User: The target is a (3R)-hydroxymyristoyl-ACP dehydratase from Burkholderiales: MKTEAPIPAYRADHPAFDGHFPGNPIVPGVLLLDAAVHAACGDTPLRIDSAKFLGVVRPDEPLTLQLTQRGERQDFALAQGERAVAAGTFAPLPAAPSST
The starting antibody Fv is: VH: QVQLLESGGKLVKPGGSLRLSCAASGFTVSKYYMIWIRQAPGKGLEWISYIEDDGDEKIYADSLMGRFTISRDNAKNSLYLQMNSLRTEDTAVYYCARFLPYETERYKVPAGLDHWGQGTLVTVSS VL: DIVMTQSPLSLPVTPGEPASISCRSSQSLLNLLGVQFLEWYLQKPGQSPQLLIYLASNRASGVPDRFSGSGSGTDFTLKISRVEAEDAGVYYCMQILNDPPTFGGGTKVEIK

Backbone model:
């Protein structure tokens, strides 16, 4: 099943827009991936196995993280409503020990 | 009041086709994850298919081998299951159910099946 | 597919006594956001299943306080603090983390 989590917008005064780009502020892709990891597991490190950037994100535009798990694959998407702006796969979570 | 009512279950021969209906009242079916589950006589519960609340994503049990199709008619507020190439092992009571949306400040997820229909019996026999 | 294993298969209980049902999954039901994708259902004789517990530990609306769910990861328990005659039926656990959603084999609770 799909789990959705909100990601707050980057404010227009965020330092990431300094020089990126004059008159056309765009959220850098690395910050989109950092936001996805943070929304998924807070400050705990999580690896991204793959990612695609599908759209531009501007200041004051909130996102939704969507998590889906199929077998051992942990797929994510960053979306604005129905518009996907990034998608990829997180590294698998460690399996919990089985008990008998 | 939320209600679900399945219909269309009957006796069919192997290789036949049948469409089940699930009439919803007290809620808008297109705003919820909806699911089909079956129970063979004297057996446990088996998932068949679900459809997401946006209407675009449909998921099926691999064991069905593409024989069944879930669909939704928003004008009739109804869910359907088209069953083709029926086999004797498809004999079961078929239930439709709705997922409860669960939301916190941190996430939103479809949670438990809070409403079930009363079921409709499909018998596949020569 | 995630395999769900329930025990015991059958549980005769004297009215007023506690009951405990185990459900184990072949992999963790915890997602990255800390959500435990484990459900509990009761099917009374001749009836449709009804939701008891969702997301491992939340009681569904109208479910009496004598029902509680606990556990995490791969090991989950449904407890009934004092069994009543109306609690007879088959109890199923279900996971909804991965497609396909899968059910346990059921635990039949009988009132002696």
């Amino acid at each position: 099943m799909k789990t959705e989590a909100p990601i707050p917008a980057y404010r227009a005064d965020h330092p990431a827009f300094d020089g990126h780009f004059p008159g056309n502020p765009i959220v850098p892709g690395v910050l989109l991936l950092d936001a996805a990891v943070h929304a998924a597991c807070g400050d705990t490190p999580l690896r991204i196995d793959s990612a695609k950037f599908l759209g531009v994100v501007r200041p004051d535009e909130p996102l939704t993280l969507q998590l889906t798990q199929r077998g051992e694959r942990q797929d994510f998407a960053l979306a604005q409503g129905e518009r996907a702006v990034a998608a990829g796969t997180f590294a698998p979570l460690p399996a919990a020990p089985s008990s008998t | 009041q939320v209600q679900l009512l399945e219909s269309g279950g009957k006796l069919v021969k192997p290789g036949g086709s049948l469409r089940l209906s699930c009439a919803a009242s007290g809620f808008t079916v297109s705003k919820y994850y909806m699911i089909w589950i079956r129970q063979a006589p004297g057996k446990g519960l088996e998932w068949i298919s679900y459809i997401e609340d946006d209407g675009d994503e449909k998921i099926y049990a691999d064991s069905l081998m593409g024989r069944f199709t879930i669909s939704r008619d928003n004008a009739k507020n109804s869910l359907y299951l088209q069953m083709n190439s029926l086999r004797t092992e498809d004999t079961a009571v078929y239930y439709c159910a709705r997922f409860l949306p669960y939301e916190t400040e941190r996430y939103k997820v479809p949670a438990g099946l809070d409403h079930w229909g009363q079921g409709t019996l499909v018998t596949v026999s020569s | 597919d995630i395999v769900m294993t329930q025990s015991p298969l059958s549980l005769p209980v004297t009215p007023g006594e506690p009951a405990s049902i185990s459900c184990r999954s072949s992999q963790s039901l915890l997602n990255l956001l800390g959500v435990q994708f484990l459900e509990w259902y009761l099917q009374k004789p001749g009836q449709s299943p009804q939701l008891l517990i969702y997301l491992a530990s939340n009681r569904a609306s109208g479910v009496p306080d004598r029902f509680s769910g606990s556990g995490s990861g791969t090991d989950f328990t449904l407890k009934i603090s004092r069994v009543e005659a109306e609690d007879a039926g088959v109890y199923y656990c279900m996971q909804i983390l991965n497609d396909p959603p899968t059910f346990g084999g059921g635990t039949k609770v009988e009132i002696k």
How does it sit?

Advisor: It gathers around the target's N-terminus. With H: and L: marking the antibody chains, each numbered sequentially, and target residues unprefixed, H:Y33, H:Y50, H:F99, H:P110 and L:I96 surround M1. H:E52 forms a salt bridge with K2, while L:L32 and L:L33 rest against A40 and nearby hydrophobic residues. All structures here, and all effects on binding, are computed rather than measured. Each round is compared with the template, the best design so far.

User: What about H:V109I + L:F37L + L:L97K? H:V109 packs against T3, L:F37 grazes it, and L:L97 touches Q69 and hydrogen-bonds to M1, backbone to backbone.

Advisor: The variant is predicted to bind more weakly. H:I109 and L:K97 keep their packing partners, but positions L:96 and L:97 lose their backbone bonds to M1, which may explain it.

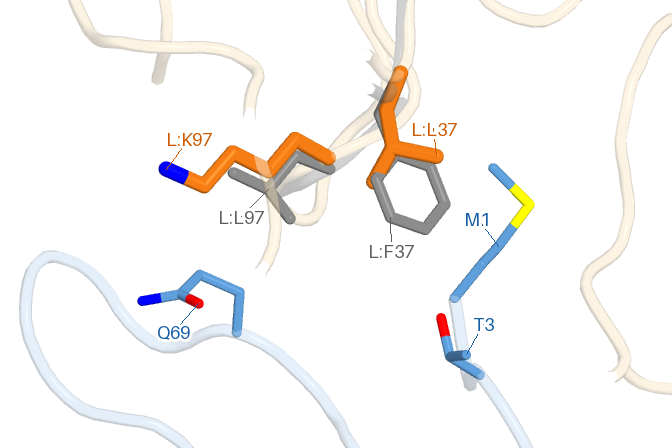
L:L97K and L:F37L near M1, T3 and Q69, with old side chains gray, new ones orange and target residues blue. Only one of the repeated predictions is pictured each time, with dashes for its possible hydrogen bonds; a bond that most other predictions lack is treated as absent in the text.

User: And L:N31V + L:F37L? L:N31 hydrogen-bonds to T3, which L:F37 brushes.

Advisor: This scores below the template, with no reliable pose. Valine's side chain cannot make that hydrogen bond, a plausible cost.

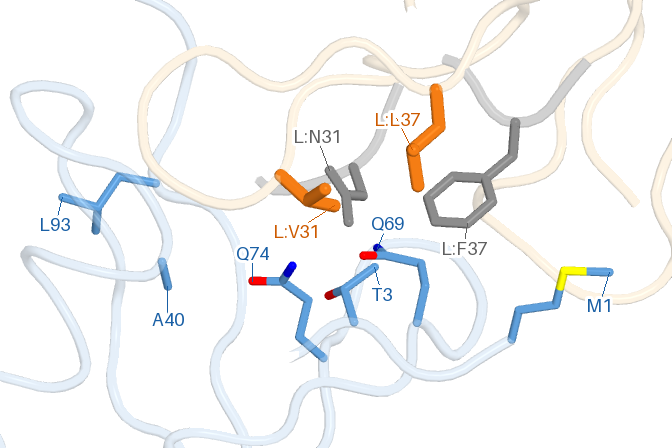
L:N31V and L:F37L with T3, M1 and Q69.

User: L:I96L + L:L97E? Both original residues bond to M1's backbone; L:I96 also packs against M1, and L:L97 against Q69.

Advisor: That is predicted to be very damaging. The pose is uncertain, so contacts cannot explain why.

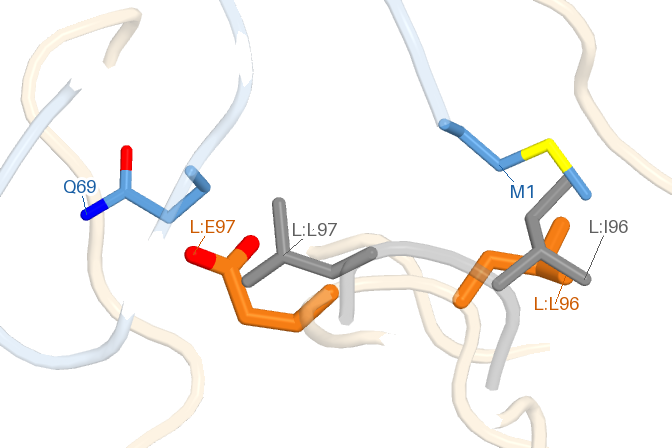
L:L97E and L:I96L beside M1 and Q69.

User: H:V109L + L:L30F? The valine contacts T3; the leucine has no consistent partner.

Advisor: The pair is predicted to be tolerated, though the template stays. H:L109 still meets T3, and L:F30 reaches S98 and S99. New contacts, including an L:D99 salt bridge to R70, may offset lost backbone bonds to M1.

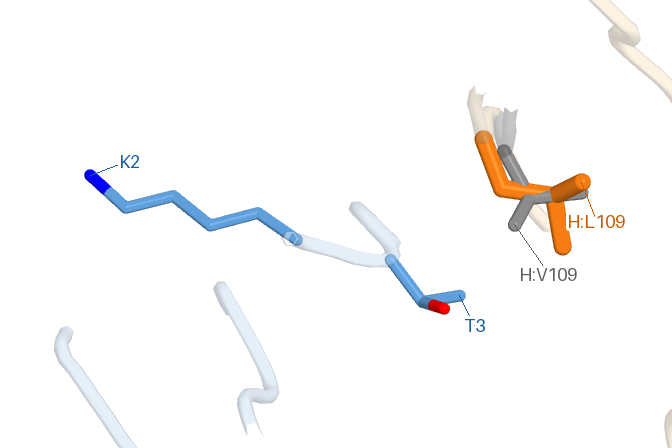
H:V109L beside K2 and T3.

User: L:S28V + L:N31K? L:S28 makes no lasting contact, and L:N31 bonds to T3.

Advisor: Weaker binding is predicted, without a trustworthy pose. As with valine, replacing L:N31 may sacrifice a well-placed hydrogen bond, though neither substitution is tested alone.

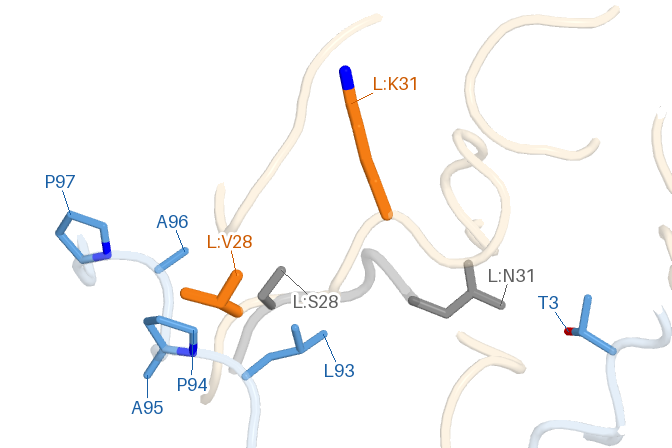
L:N31K and L:S28V near T3 and L93, laid onto the earlier design's pose.

User: L:I96T + L:L97Y? These again replace the residues holding M1's backbone and touching Q69.

Advisor: This variant is predicted to bind more tightly and becomes the template. Both backbone bonds survive, L:Y97 adds a hydrogen bond to G71's backbone, and L:F37 now packs against M1 and Q69. Tyrosine's reach and hydroxyl may help, but the two changes share the credit.

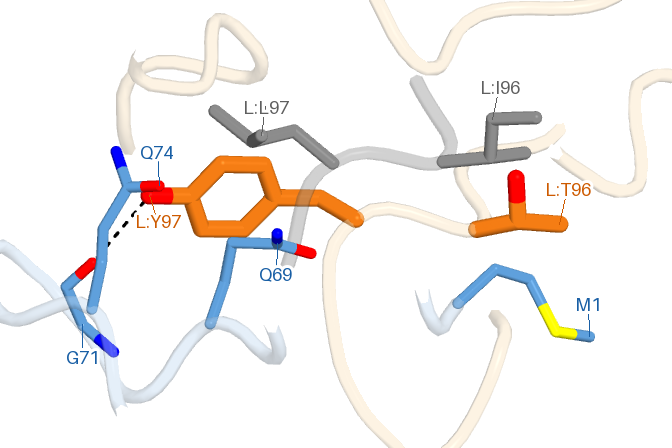
L:L97Y and L:I96T with M1, Q69 and G71.

User: H:E105P + H:Y107F? H:E105 skims P6, and H:Y107 lies against T3.

Advisor: It scores level with the template and is not kept. Both contacts persist, suggesting that the tyrosine's hydroxyl is dispensable.

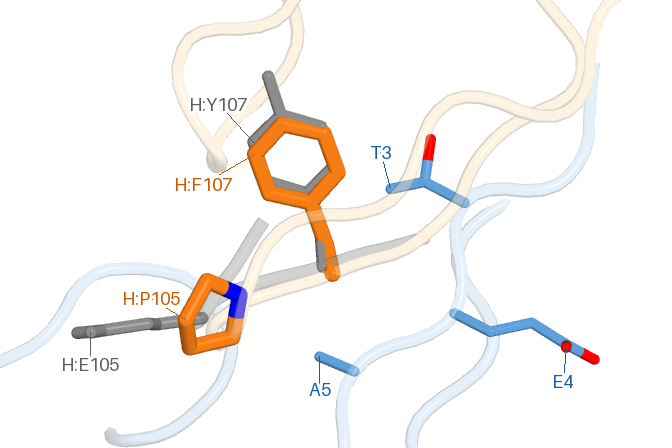
H:Y107F and H:E105P alongside T3, E4 and A5.

User: H:G55D + H:R106K? The glycine has no regular contact; the arginine lightly touches E4 through P6, A39 and A40.

Advisor: These are computed to be neutral, so the template stands. H:D55 gains a salt bridge to K2, while H:K106 no longer reaches the two helical alanines. An extra charge pair evidently need not help.

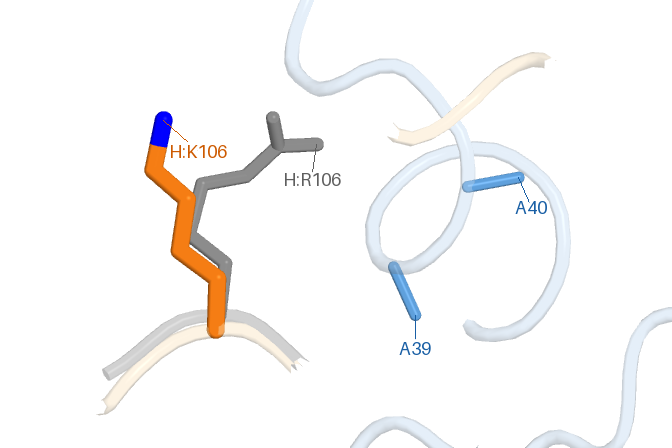
H:R106K near A39 and A40.

User: H:Y50P + L:Y97T? H:Y50 flanks M1, and L:Y97 engages M1, Q69 and G71.

Advisor: Binding is predicted to be much weaker, and no dependable pose emerges. Losing both rings probably strips away packing, and proline may distort the heavy-chain strand.

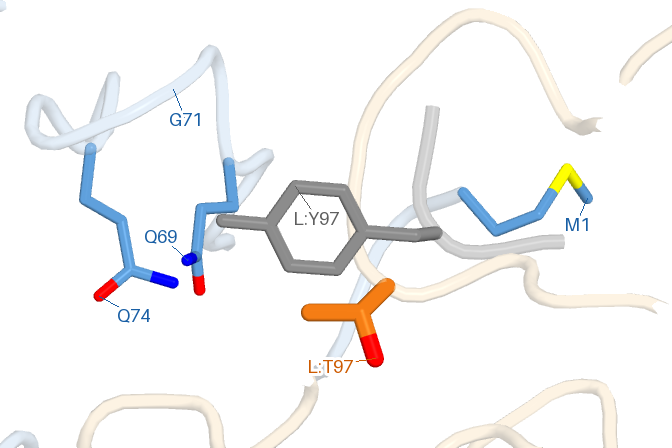
L:Y97T with M1, Q69 and G71.

User: H:Y33Q + L:F37Y? Both current rings contact M1, and L:F37 also meets Q69.

Advisor: This scores far below the template. L:Y37 hydrogen-bonds to T3 instead, H:Q33 hardly reaches M1, and L:Y97 loses its backbone bond. Polar groups seem a poor trade for enclosing methionine's greasy side chain.

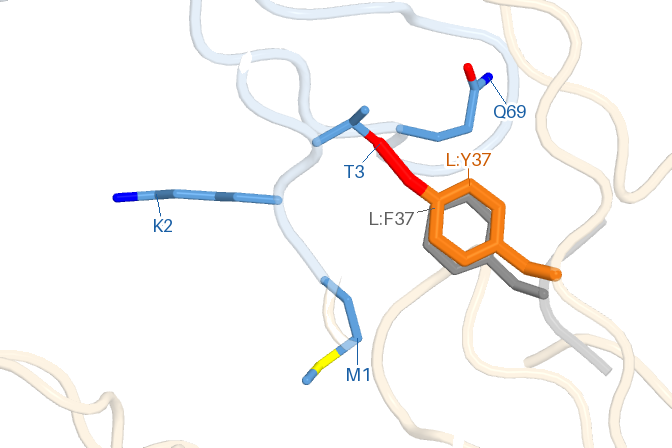
L:F37Y among M1, K2, T3 and Q69.

User: L:Q27I + L:L32F + L:T96N? L:Q27 grazes G71, L:L32 contacts Q74 and F90, and L:T96 packs against M1 and bonds to its backbone.

Advisor: The combination is computed to be strongly unfavorable. L:I27 has no stable partner, L:F32 shifts toward C41 and L46, and L:N96 loses the backbone bond. The L:N31 bond to T3 and H:K108 salt bridge to E4 also vanish, suggesting a loosened grip on the N-terminus.

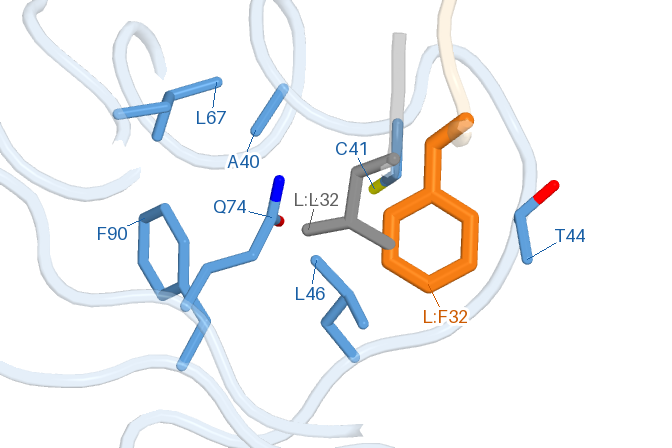
L:L32F near C41, L46, Q74 and F90.

User: H:E105P + H:Y107F + L:L29V? The heavy-chain residues border P6 and T3, while L:L29 has no steady partner.

Advisor: Predicted binding is about unchanged, and the template remains. H:F107 still meets T3. L:Y97 loses its G71 bond, so that bond may not be essential.

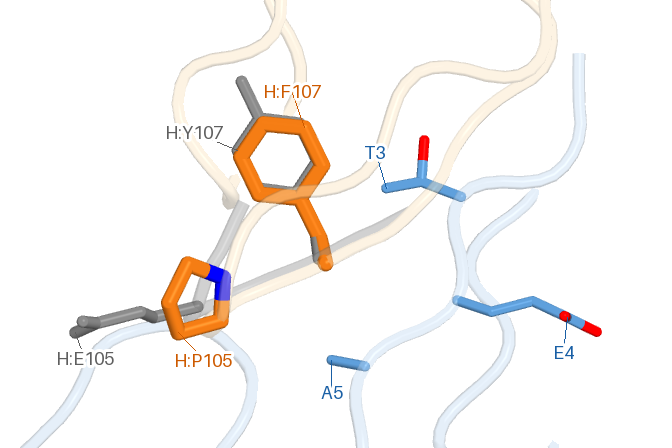
H:Y107F and H:E105P next to T3, E4 and A5.

User: H:F99S + L:L30F + L:N98S? H:F99 presses on M1, L:L30 lacks a consistent contact, and L:N98 skirts M1, Q69 and G71.

Advisor: Together they are predicted to be damaging. L:S98 packs against Q69 and bonds to G71's backbone, but H:S99 scarcely meets M1. Losing that ring is a likely cost, particularly as L:L30F appeared in a neutral round.

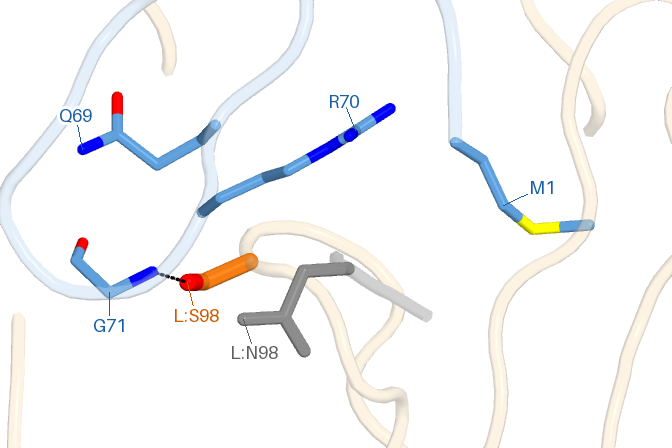
L:N98S with M1, Q69, R70 and G71.

User: H:G55R + L:L33E? H:G55 has no fixed partner; L:L33 nestles among T3, A5, A40 and L67.

Advisor: The result scores far below the template, and its pose is unresolved. Glutamate would put charge into a largely nonpolar patch, and arginine might repel K2.

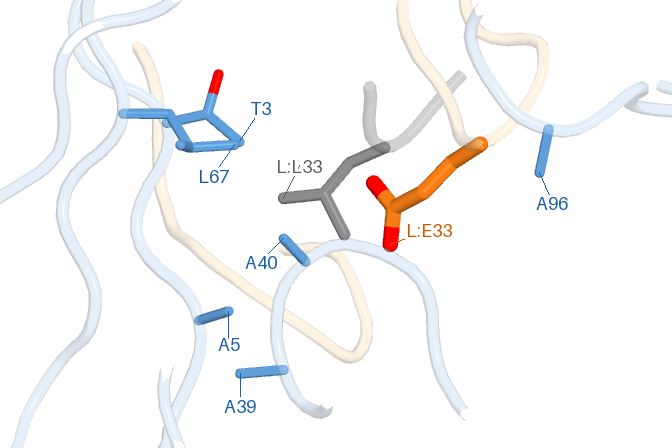
L:L33E near T3, A5, A40 and L67, laid onto the earlier design's pose.

User: H:R106L + L:L30P + L:F37M? H:R106 brushes E4 through P6, A39 and A40; L:L30 makes no regular contact; L:F37 meets M1 and Q69.

Advisor: Much weaker binding is predicted. H:L106 only skims E4 through P6, neither new light-chain residue holds the target, and H:K108 loses its salt bridge. The missing ring beside M1 may matter, as may proline's constraint on the loop.

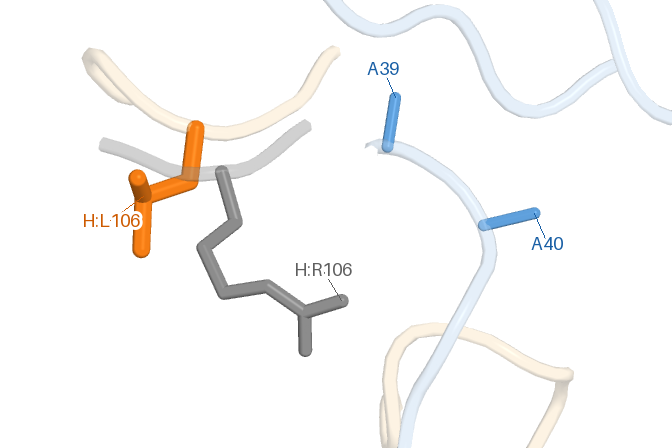
H:R106L beside A39 and A40.

User: H:T104N + H:R106K + L:P101F? Only H:R106 touches the target with any regularity, lightly, around E4 through P6, A39 and A40.

Advisor: This is predicted to be advantageous and becomes the template. L:F101 packs against M1, H:N104 still has no steady contact, and H:K106 grazes E4 through P6. Elsewhere, H:E57 pairs with R70 and L:L32 reaches L67 and L93, although L:Y97 loses its G71 bond. Fuller enclosure of M1 is a plausible reason, but no variant isolates L:P101F.

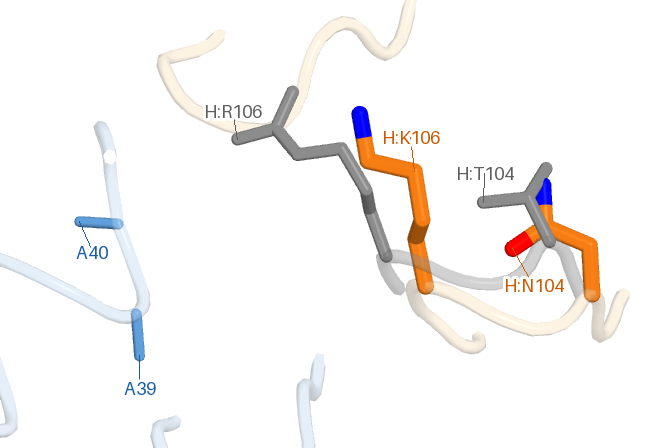
H:R106K and H:T104N, with A39 and A40.

User: Which design is best overall?

Advisor: The one carrying H:T104N + H:R106K + L:I96T + L:L97Y + L:P101F. It scores far above the start, with moderate confidence in its modelled interface: VH: QVQLLESGGKLVKPGGSLRLSCAASGFTVSKYYMIWIRQAPGKGLEWISYIEDDGDEKIYADSLMGRFTISRDNAKNSLYLQMNSLRTEDTAVYYCARFLPYENEKYKVPAGLDHWGQGTLVTVSS VL: DIVMTQSPLSLPVTPGEPASISCRSSQSLLNLLGVQFLEWYLQKPGQSPQLLIYLASNRASGVPDRFSGSGSGTDFTLKISRVEAEDAGVYYCMQTYNDPFTFGGGTKVEIK

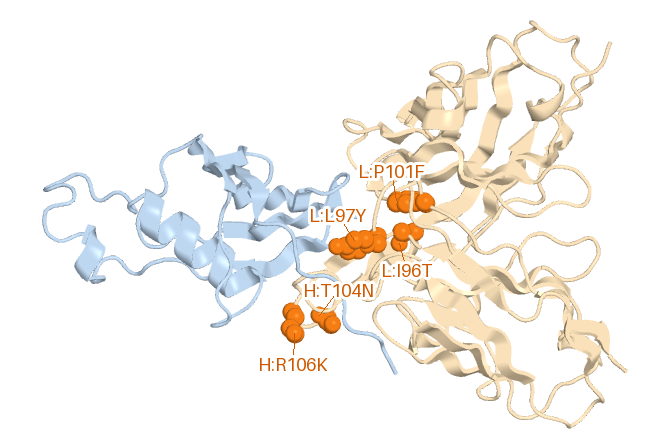
The final complex, with the target pale blue, the binder pale orange and side chains differing from the start as orange spheres.

User: What does this target want from a binder?

Advisor: The predictions favor an aromatic pocket for M1, built from H:Y33, H:Y50, H:F99, L:F37 and L:F101 alongside H:P110, with L:T96 bonding to M1's backbone. T3 suits a hydrogen-bonding partner at L:31, a ring at H:107 and an aliphatic residue at H:109. Leucines at L:32 and L:33 cover the patch around A40, L67 and F90, and tyrosine at L:97 fits against Q69. Complementary charges line the edges: H:E52 for K2, H:E57 for R70 and H:K108 for E4.

The predictions argue against shrinking the rings around M1 or making them more polar, replacing L:N31, and placing charge at L:33 or L:97. Since every round combines changes, these preferences for individual positions remain inferences.